# Side-chain swaps in a minibinder against a Malikia acetyltransferase

The target is the [ribosomal protein bS18]-alanine N-acetyltransferase from Malikia. Its binding site consists mostly of strands and a loop, with aromatic, aliphatic and charged side chains close together.

Target sequence: MSLAAARHATPSWLASDEAGTGRPWALLALDETTLPLVAEIERTTHDHPWGEGHFRDSIAAGYWCQLLVTPALPDDPPTWADAPRLADGRLLLAYLVAMPGYRETHLLNITTVPLHRRQGCARLLLEALQAWSLWQDAECLWLEVRAGNQGARALYERQGFRQVGLRRGYYPADGAQCEDAVVMSLPLAPALPQAQAQAQAQAQAEVGA

The 64-residue starting minibinder: MKTKKEILEEILEIVKSLHDESTEKMENGDDTDGKYGSNADWFIKIILSQMILILFDLIEEEDE

The predicted pose of the binder on its target:
Amino acid sequence: MSLAAARHATPSWLASDEAGTGRPWALLALDETTLPLVAEIERTTHDHPWGEGHFRDSIAAGYWCQLLVTPALPDDPPTWADAPRLADGRLLLAYLVAMPGYRETHLLNITTVPLHRRQGCARLLLEALQAWSLWQDAECLWLEVRAGNQGARALYERQGFRQVGLRRGYYPADGAQCEDAVVMSLPLAPALPQAQAQAQAQAQAEVGA
Amino acid sequence: MKTKKEILEEILEIVKSLHDESTEKMENGDDTDGKYGSNADWFIKIILSQMILILFDLIEEEDE
Repeated sequence: MSLAAARHATPSWLASDEAGTGRPWALLALDETTLPLVAEIERTTHDHPWGEGHFRDSIAAGYWCQLLVTPALPDDPPTWADAPRLADGRLLLAYLVAMPGYRETHLLNITTVPLHRRQGCARLLLEALQAWSLWQDAECLWLEVRAGNQGARALYERQGFRQVGLRRGYYPADGAQCEDAVVMSLPLAPALPQAQAQAQAQAQAEVGA
Repeated sequence: MKTKKEILEEILEIVKSLHDESTEKMENGDDTDGKYGSNADWFIKIILSQMILILFDLIEEEDE
């Protein structure tokens, strides 16, 4: 098995059960057993959802398709009694689909289960995507977002994404109307591991100074 | 007189150059078309990115 094949594998940090907030979490690959749950959440969450086939095609194409999950805990709010769960009982918090490219990664879908919004799930997924993208020698992340989606745009801006373009009439809207897409990009550290380590060390030193 | 690998490497450099141009066009806000300025360019960028990955694989096969 070559190192090239390992580039598309789940990063090693997925063995960690701890989030920075003290709640354990993990990333799991989306597969045929979890796909119906994800498709149902997608269908009930978005006005213009992906179909189950889009997720299946993404898996078949080798895209990075990840679920953010957490163990259910005794102290969880009662409002989570009916929250989406995997077969093993873990809560499904959020998911993403990202397409690898040449020295870049394209985020195609990122969704937080509505019940779990405002808990940092999307931020965690974006941080994981950045780490995975660096392992893939990506220099930049790319995404498209509806121009009117102020919440998502604000989240992406806080993560360092900048608007770099506009695609007029890209998204369907109600009736015969369309909505523009904002194209955003996030430059990453250099593709080489040594340059990445140097950039991380420099950023840590600047924060500590 | 060029080997197959050498021809693929030349094509790869051309596609990389086109991809760089499409990236710069997107990053420099070339929505000056006034209509659909970035829609086709965005799609082209994605296709070029995937073509580069395919070319890497083909070139690697020539080392066998």

Every structure and binding outcome here is predicted, and none is measured.

## Asn39Asp

Q: Does Asn39Asp, in the binder's second helix, make the association less stable?

A: No, it is predicted to become more stable. Asn39 rests against target Arg167 and makes backbone-mediated hydrogen bonds with Arg167 and Arg168. Aspartate keeps the packing and trades those bonds for a salt bridge to Arg167, so charge pairing probably explains the gain. The swap is kept.

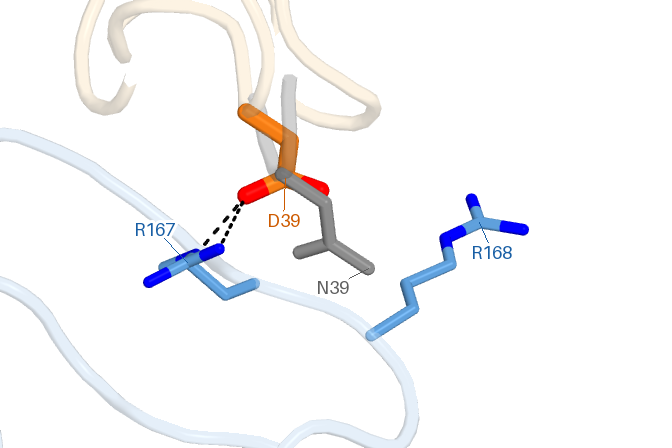
Asn39Asp beside target Arg167 and Arg168, with the old side chain gray, the new one orange and target residues blue. The close-ups each come from a single predicted structure, whose polar contacts are dashed; a bond that most other predictions lack is treated as absent in the text.

## Ile46Leu, Ser49Lys and Glu60Gln

Q: What affinity change is expected from Ile46Leu, Ser49Lys and Glu60Gln, all in the second helix?

A: A decrease. In the best design so far, Ile46 touches target His106, Ser49 hydrogen-bonds to target Glu104 and the Tyr102 backbone, and Glu60 has no lasting contact. The variant cannot be placed reliably on the target and is dropped. Lysine may be too long for serine's place, but its effect is not isolated.

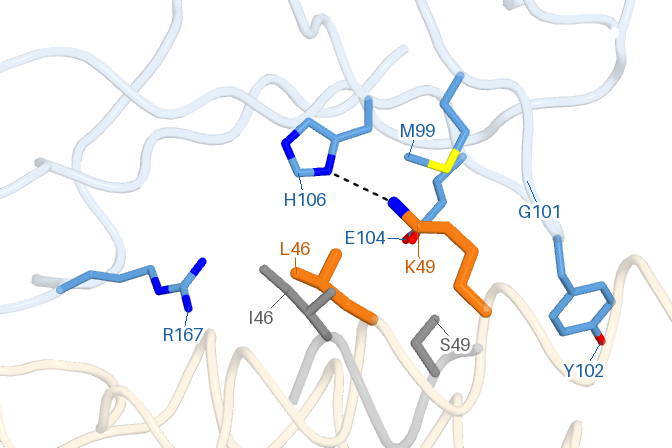
Ser49Lys and Ile46Leu with target Met99, Gly101, Tyr102, Glu104 and His106.

## Phe56Asp

Q: Does Phe56Asp, late in the second helix, make this a weaker binder?

A: No, predicted binding is about the same. Phenylalanine's contact with target Tyr102 disappears, as does binder Met26's with target Val183, suggesting that both are dispensable. Phe56 stays.

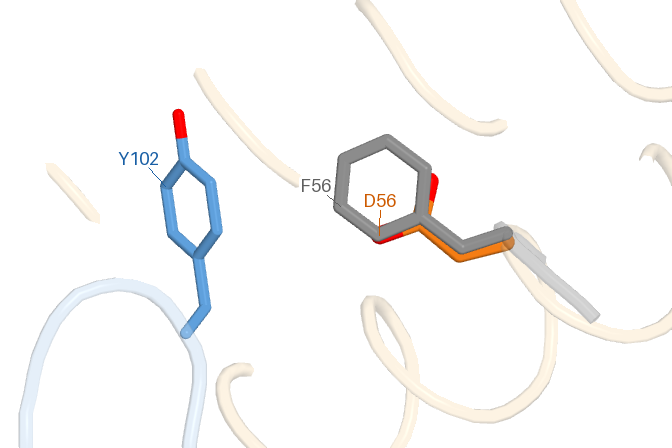
Phe56Asp beside target Tyr102.

## Tyr36Phe

Q: Would Tyr36Phe, in the binder's loop, help or hurt the interaction?

A: It is predicted to hurt. Tyrosine lies along target Gln163, Val164 and Gly165, whereas phenylalanine makes no consistent contact. Only the hydroxyl differs, so it presumably helps seat the ring against this strand. Tyr36 stays.

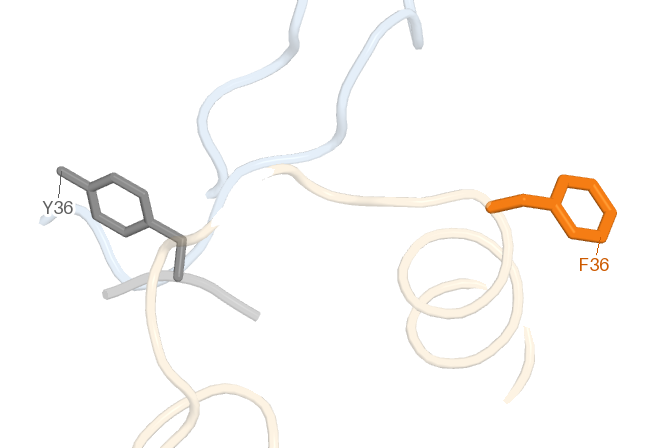
Tyr36Phe, with the old binder overlaid on the new pose.

## Ala40Glu and Trp42Tyr

Q: Do Ala40Glu and Trp42Tyr, in the second helix, destabilize the association?

A: No, the modelled association is more stable. Position 40 has no regular partner before or after. Tyr42 fits among target His106, Trp142, Glu144, Arg167 and Val183, as tryptophan does, keeping the hydrogen bond to Glu144 and adding one to His106. Binder Met26 loses target Val183.

A smaller ring with a polar tip may suit this partly charged patch, although Glu40 could also contribute. Both swaps are kept.

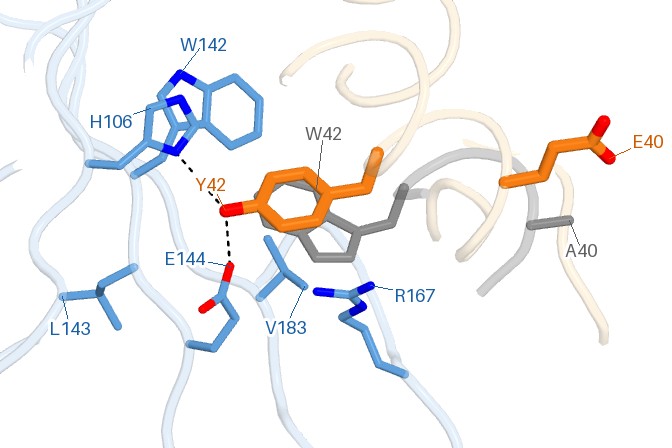
Trp42Tyr and Ala40Glu with target His106, Trp142, Glu144, Arg167 and Val183.

## His19Trp and Gly37Met

Q: How is affinity expected to change with His19Trp in the first helix and Gly37Met in the loop?

A: It is expected to fall. Trp19 leans on target Tyr102 and Arg103 but lacks histidine's hydrogen bond to Glu104. Met37 retains glycine's backbone bond with target Val164 and adds packing against Trp142, Val164 and Val183. Meanwhile, binder Tyr42 parts from target His106. The added bulk apparently fails to repay the lost interactions, and neither swap is kept.

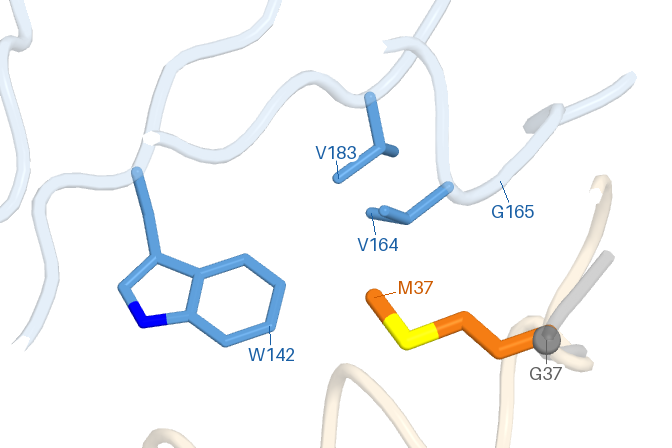
Gly37Met with target Trp142, Val164, Gly165 and Val183.

## Glu27Leu

Q: Does Glu27Leu, in the first helix, weaken binding?

A: No, predicted binding is stronger. Glutamate has no stable partner, while leucine settles against target Trp142 and hydrogen-bonds through its backbone to Arg162. Covering the indole ring with a nonpolar side chain plausibly outweighs the loss of binder Tyr42's hydrogen bond to target His106. Leu27 joins the best design so far.

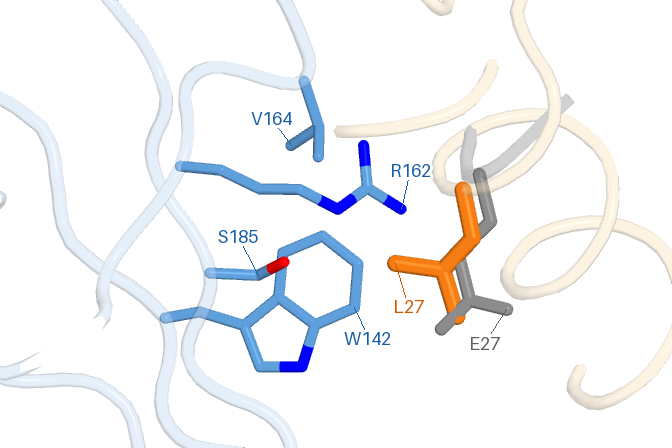
Glu27Leu with target Trp142, Arg162, Val164 and Ser185.

## Met26Glu, Leu27Arg and Ser49Asp

Q: Would Met26Glu and Leu27Arg in the first helix, with Ser49Asp in the second, help or hurt?

A: They hurt badly in the prediction, leaving no dependable bound arrangement. Charges replace Met26 and Leu27, which cover target Trp142, and an acid replaces the serine that bonds to target Glu104. Lost hydrophobic cover and repulsion between acids are both plausible causes. The variant is discarded.

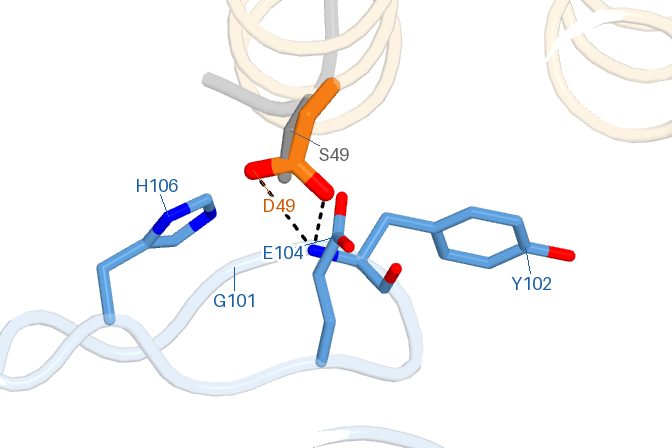
Ser49Asp with target Gly101, Tyr102, Glu104 and His106.

## Asp33Asn, Ile52Val and Phe56Val

Q: Do Asp33Asn in the loop and Ile52Val and Phe56Val in the second helix make the complex less stable?

A: No, its computed stability rises. Position 33 has no persistent contact either way. Val52 still touches target Tyr102, while Val56 gives up that contact. Binder His19 now packs against Tyr102 and hydrogen-bonds to its backbone, and binder Ser49 adds a backbone-to-backbone bond there.

Smaller side chains may let the target loop settle closer, though no single swap can be credited. All three are kept.

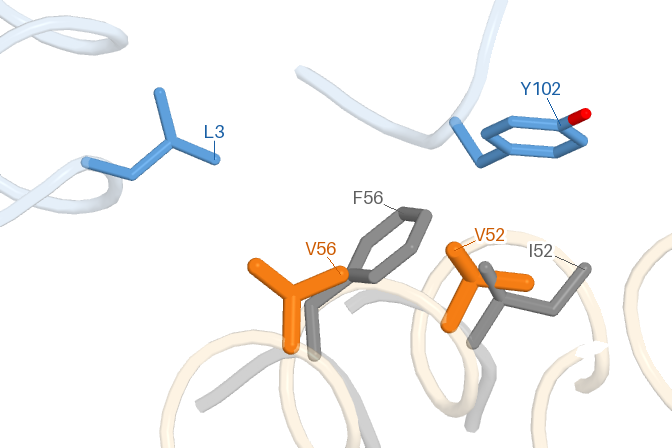
Ile52Val and Phe56Val with target Leu3 and Tyr102.

## His19Leu

Q: What is the expected affinity change for His19Leu, in the first helix?

A: A large decrease. Leucine still touches target Tyr102, but its side chain cannot hydrogen-bond to that backbone or to Glu104. Binder Asp20, Gly37 and Tyr42 also lose polar links, although Met26 and Asp39 gain contacts. Like the Trp19 variant, this suggests that histidine's bond to Glu104 helps position the binder. His19 stays.

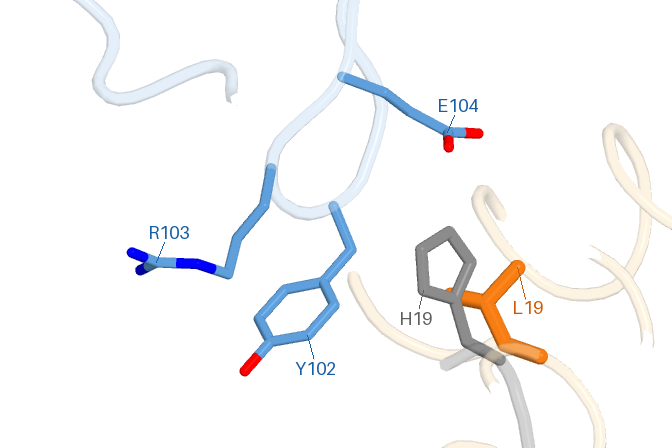
His19Leu with target Tyr102, Arg103 and Glu104.

## Asp20Pro

Q: Does Asp20Pro, in the first helix, make this a weaker binder?

A: Yes, it is predicted to be far weaker. Asp20 forms a salt bridge with target Arg103, whereas the variant has no trustworthy placement. Proline removes both the charge and the backbone NH that supports a helix, and either loss could be responsible. Asp20 stays.

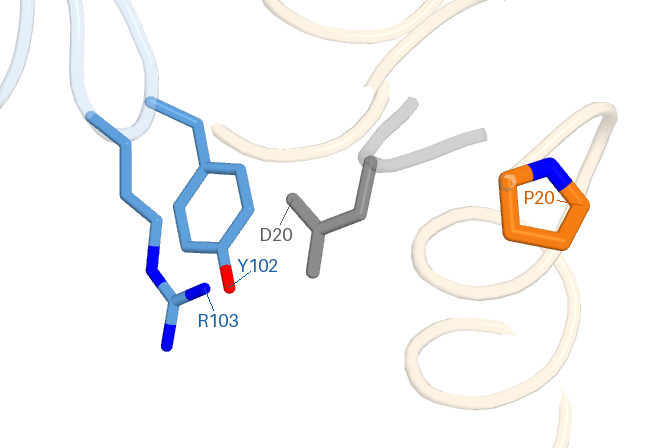
Asp20Pro overlaid on the earlier design's pose, beside target Tyr102 and Arg103.

## Tyr42Leu and Leu53Phe

Q: Would Tyr42Leu and Leu53Phe, in the second helix, help or hurt?

A: They are predicted to hurt greatly. Leu42 loses tyrosine's packing with target His106 and Trp142 and its hydrogen bond to Glu144. Phe53 keeps leucine's contact with target Gly101 and adds Pro100, while binder His19, Met26 and Tyr36 shed contacts. The missing tyrosine is the likelier cause, though Phe53 may share the blame. Neither swap is kept.

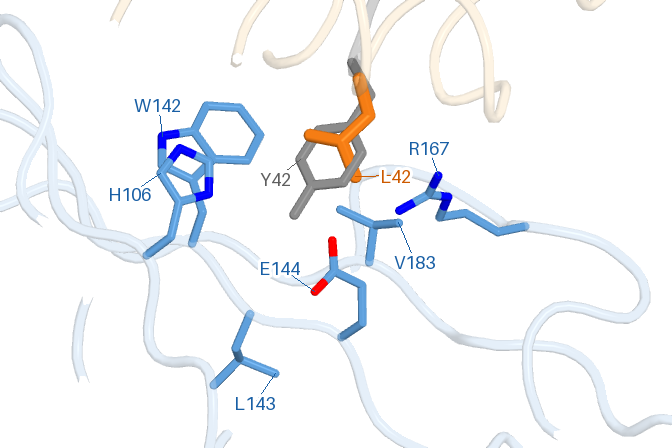
Tyr42Leu with target His106, Trp142, Glu144, Arg167 and Val183.

## Ser22Ile and Tyr42Phe

Q: Do Ser22Ile in the first helix and Tyr42Phe in the second make the association less stable?

A: Yes, modelled stability drops. Neither residue at 22 consistently reaches the target. Phe42 preserves most of the ring packing but loses target Arg167 and the hydrogen bond to Glu144, and binder His19, Met26 and Ser49 lose contacts too. This hints that the hydroxyl matters, without excluding an effect of Ile22. The variant is dropped.

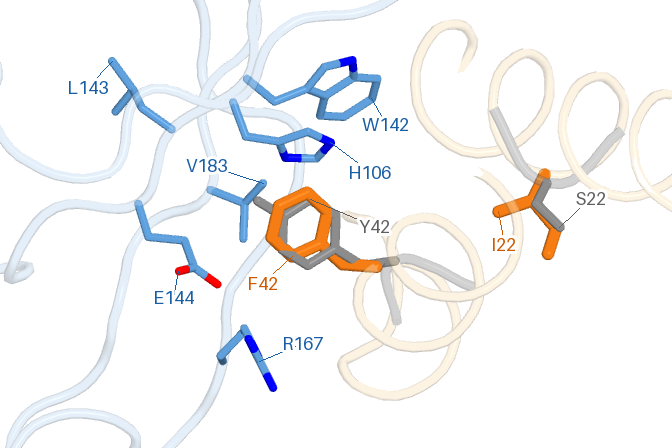
Tyr42Phe and Ser22Ile with target His106, Trp142, Glu144, Arg167 and Val183.

## Lys45His, Ile46Thr and Val52Phe

Q: What affinity change is expected from Lys45His, Ile46Thr and Val52Phe, in the second helix?

A: A steep decrease. His45 still touches target Trp142 but replaces lysine's salt bridge to Glu104 with a hydrogen bond. Thr46 loses target His106, and Phe52 spreads from target Tyr102 onto Gly101. Despite some new packing elsewhere, binder His19 loses its bond to Tyr102, Asp20 its salt bridge, and Tyr42 its contact with His106. Poorer charge pairing and crowding of the target loop may both contribute. None of these swaps is kept.

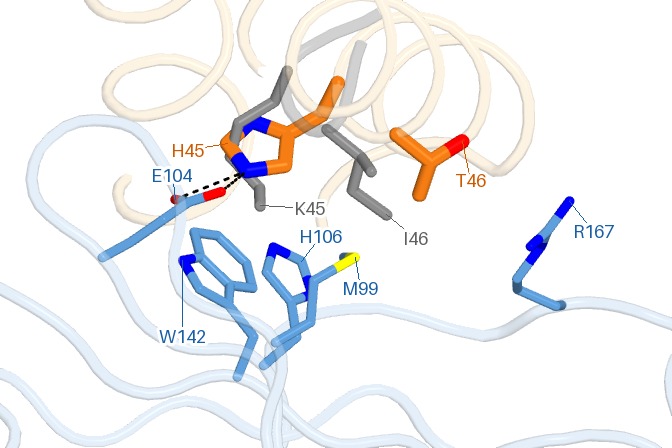
Lys45His and Ile46Thr with target Met99, Glu104, His106, Trp142 and Arg167.

## Asp57Glu

Q: Does Asp57Glu, late in the second helix, weaken binding?

A: No, computed binding is essentially unchanged. Aspartate forms a salt bridge with target Arg7, while the longer glutamate only grazes target Ala4. That bridge therefore seems to add little. Asp57 stays.

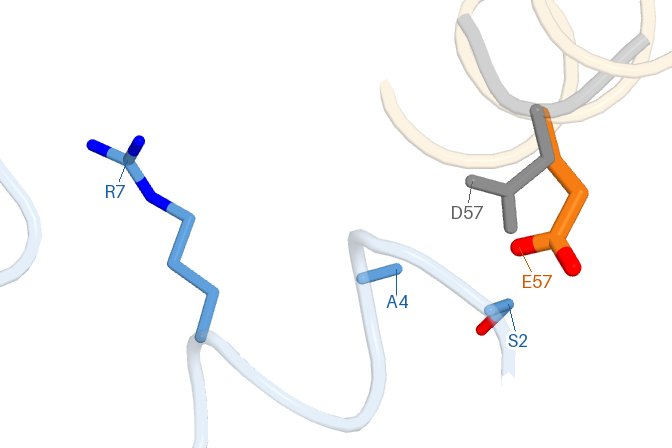
Asp57Glu with target Ser2, Ala4 and Arg7.

## What this target wants from a binder

The best design overall carries Glu27Leu, Asp33Asn, Asn39Asp, Ala40Glu, Trp42Tyr, Ile52Val and Phe56Val. It is predicted to bind far better than the start, with a confidently modelled interface.

Final sequence: MKTKKEILEEILEIVKSLHDESTEKMLNGDDTNGKYGSDEDYFIKIILSQMVLILVDLIEEEDE

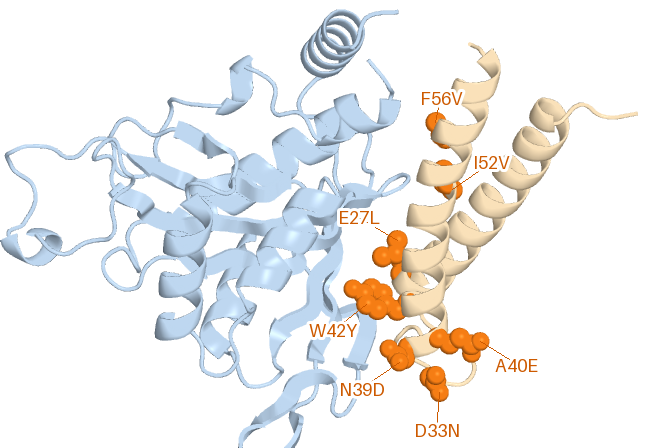
The final complex, with the target pale blue, the binder pale orange and side chains that differ from the start as orange spheres.

Along the target's strands, the predictions favor nonpolar binder residues at 26 and 27 over Trp142, a tyrosine at 36 beside Gln163 to Gly165, and an aspartate at 39 facing Arg167. At 42, they favor an aromatic ring that can hydrogen-bond to target Glu144.

Around the target's loop, they favor keeping binder His19, Lys45 and Ser49 as polar partners for Glu104, and Asp20 opposite Arg103. Binder Ile46 covers target His106, and compact side chains at 52 and 56 appear to suit the space near target Tyr102.

The predictions argue against proline in the first helix, charges at 26 and 27 or in place of Ser49, and trading polar bonds for hydrophobic bulk. Where a preference rests on swaps made together, it remains tentative.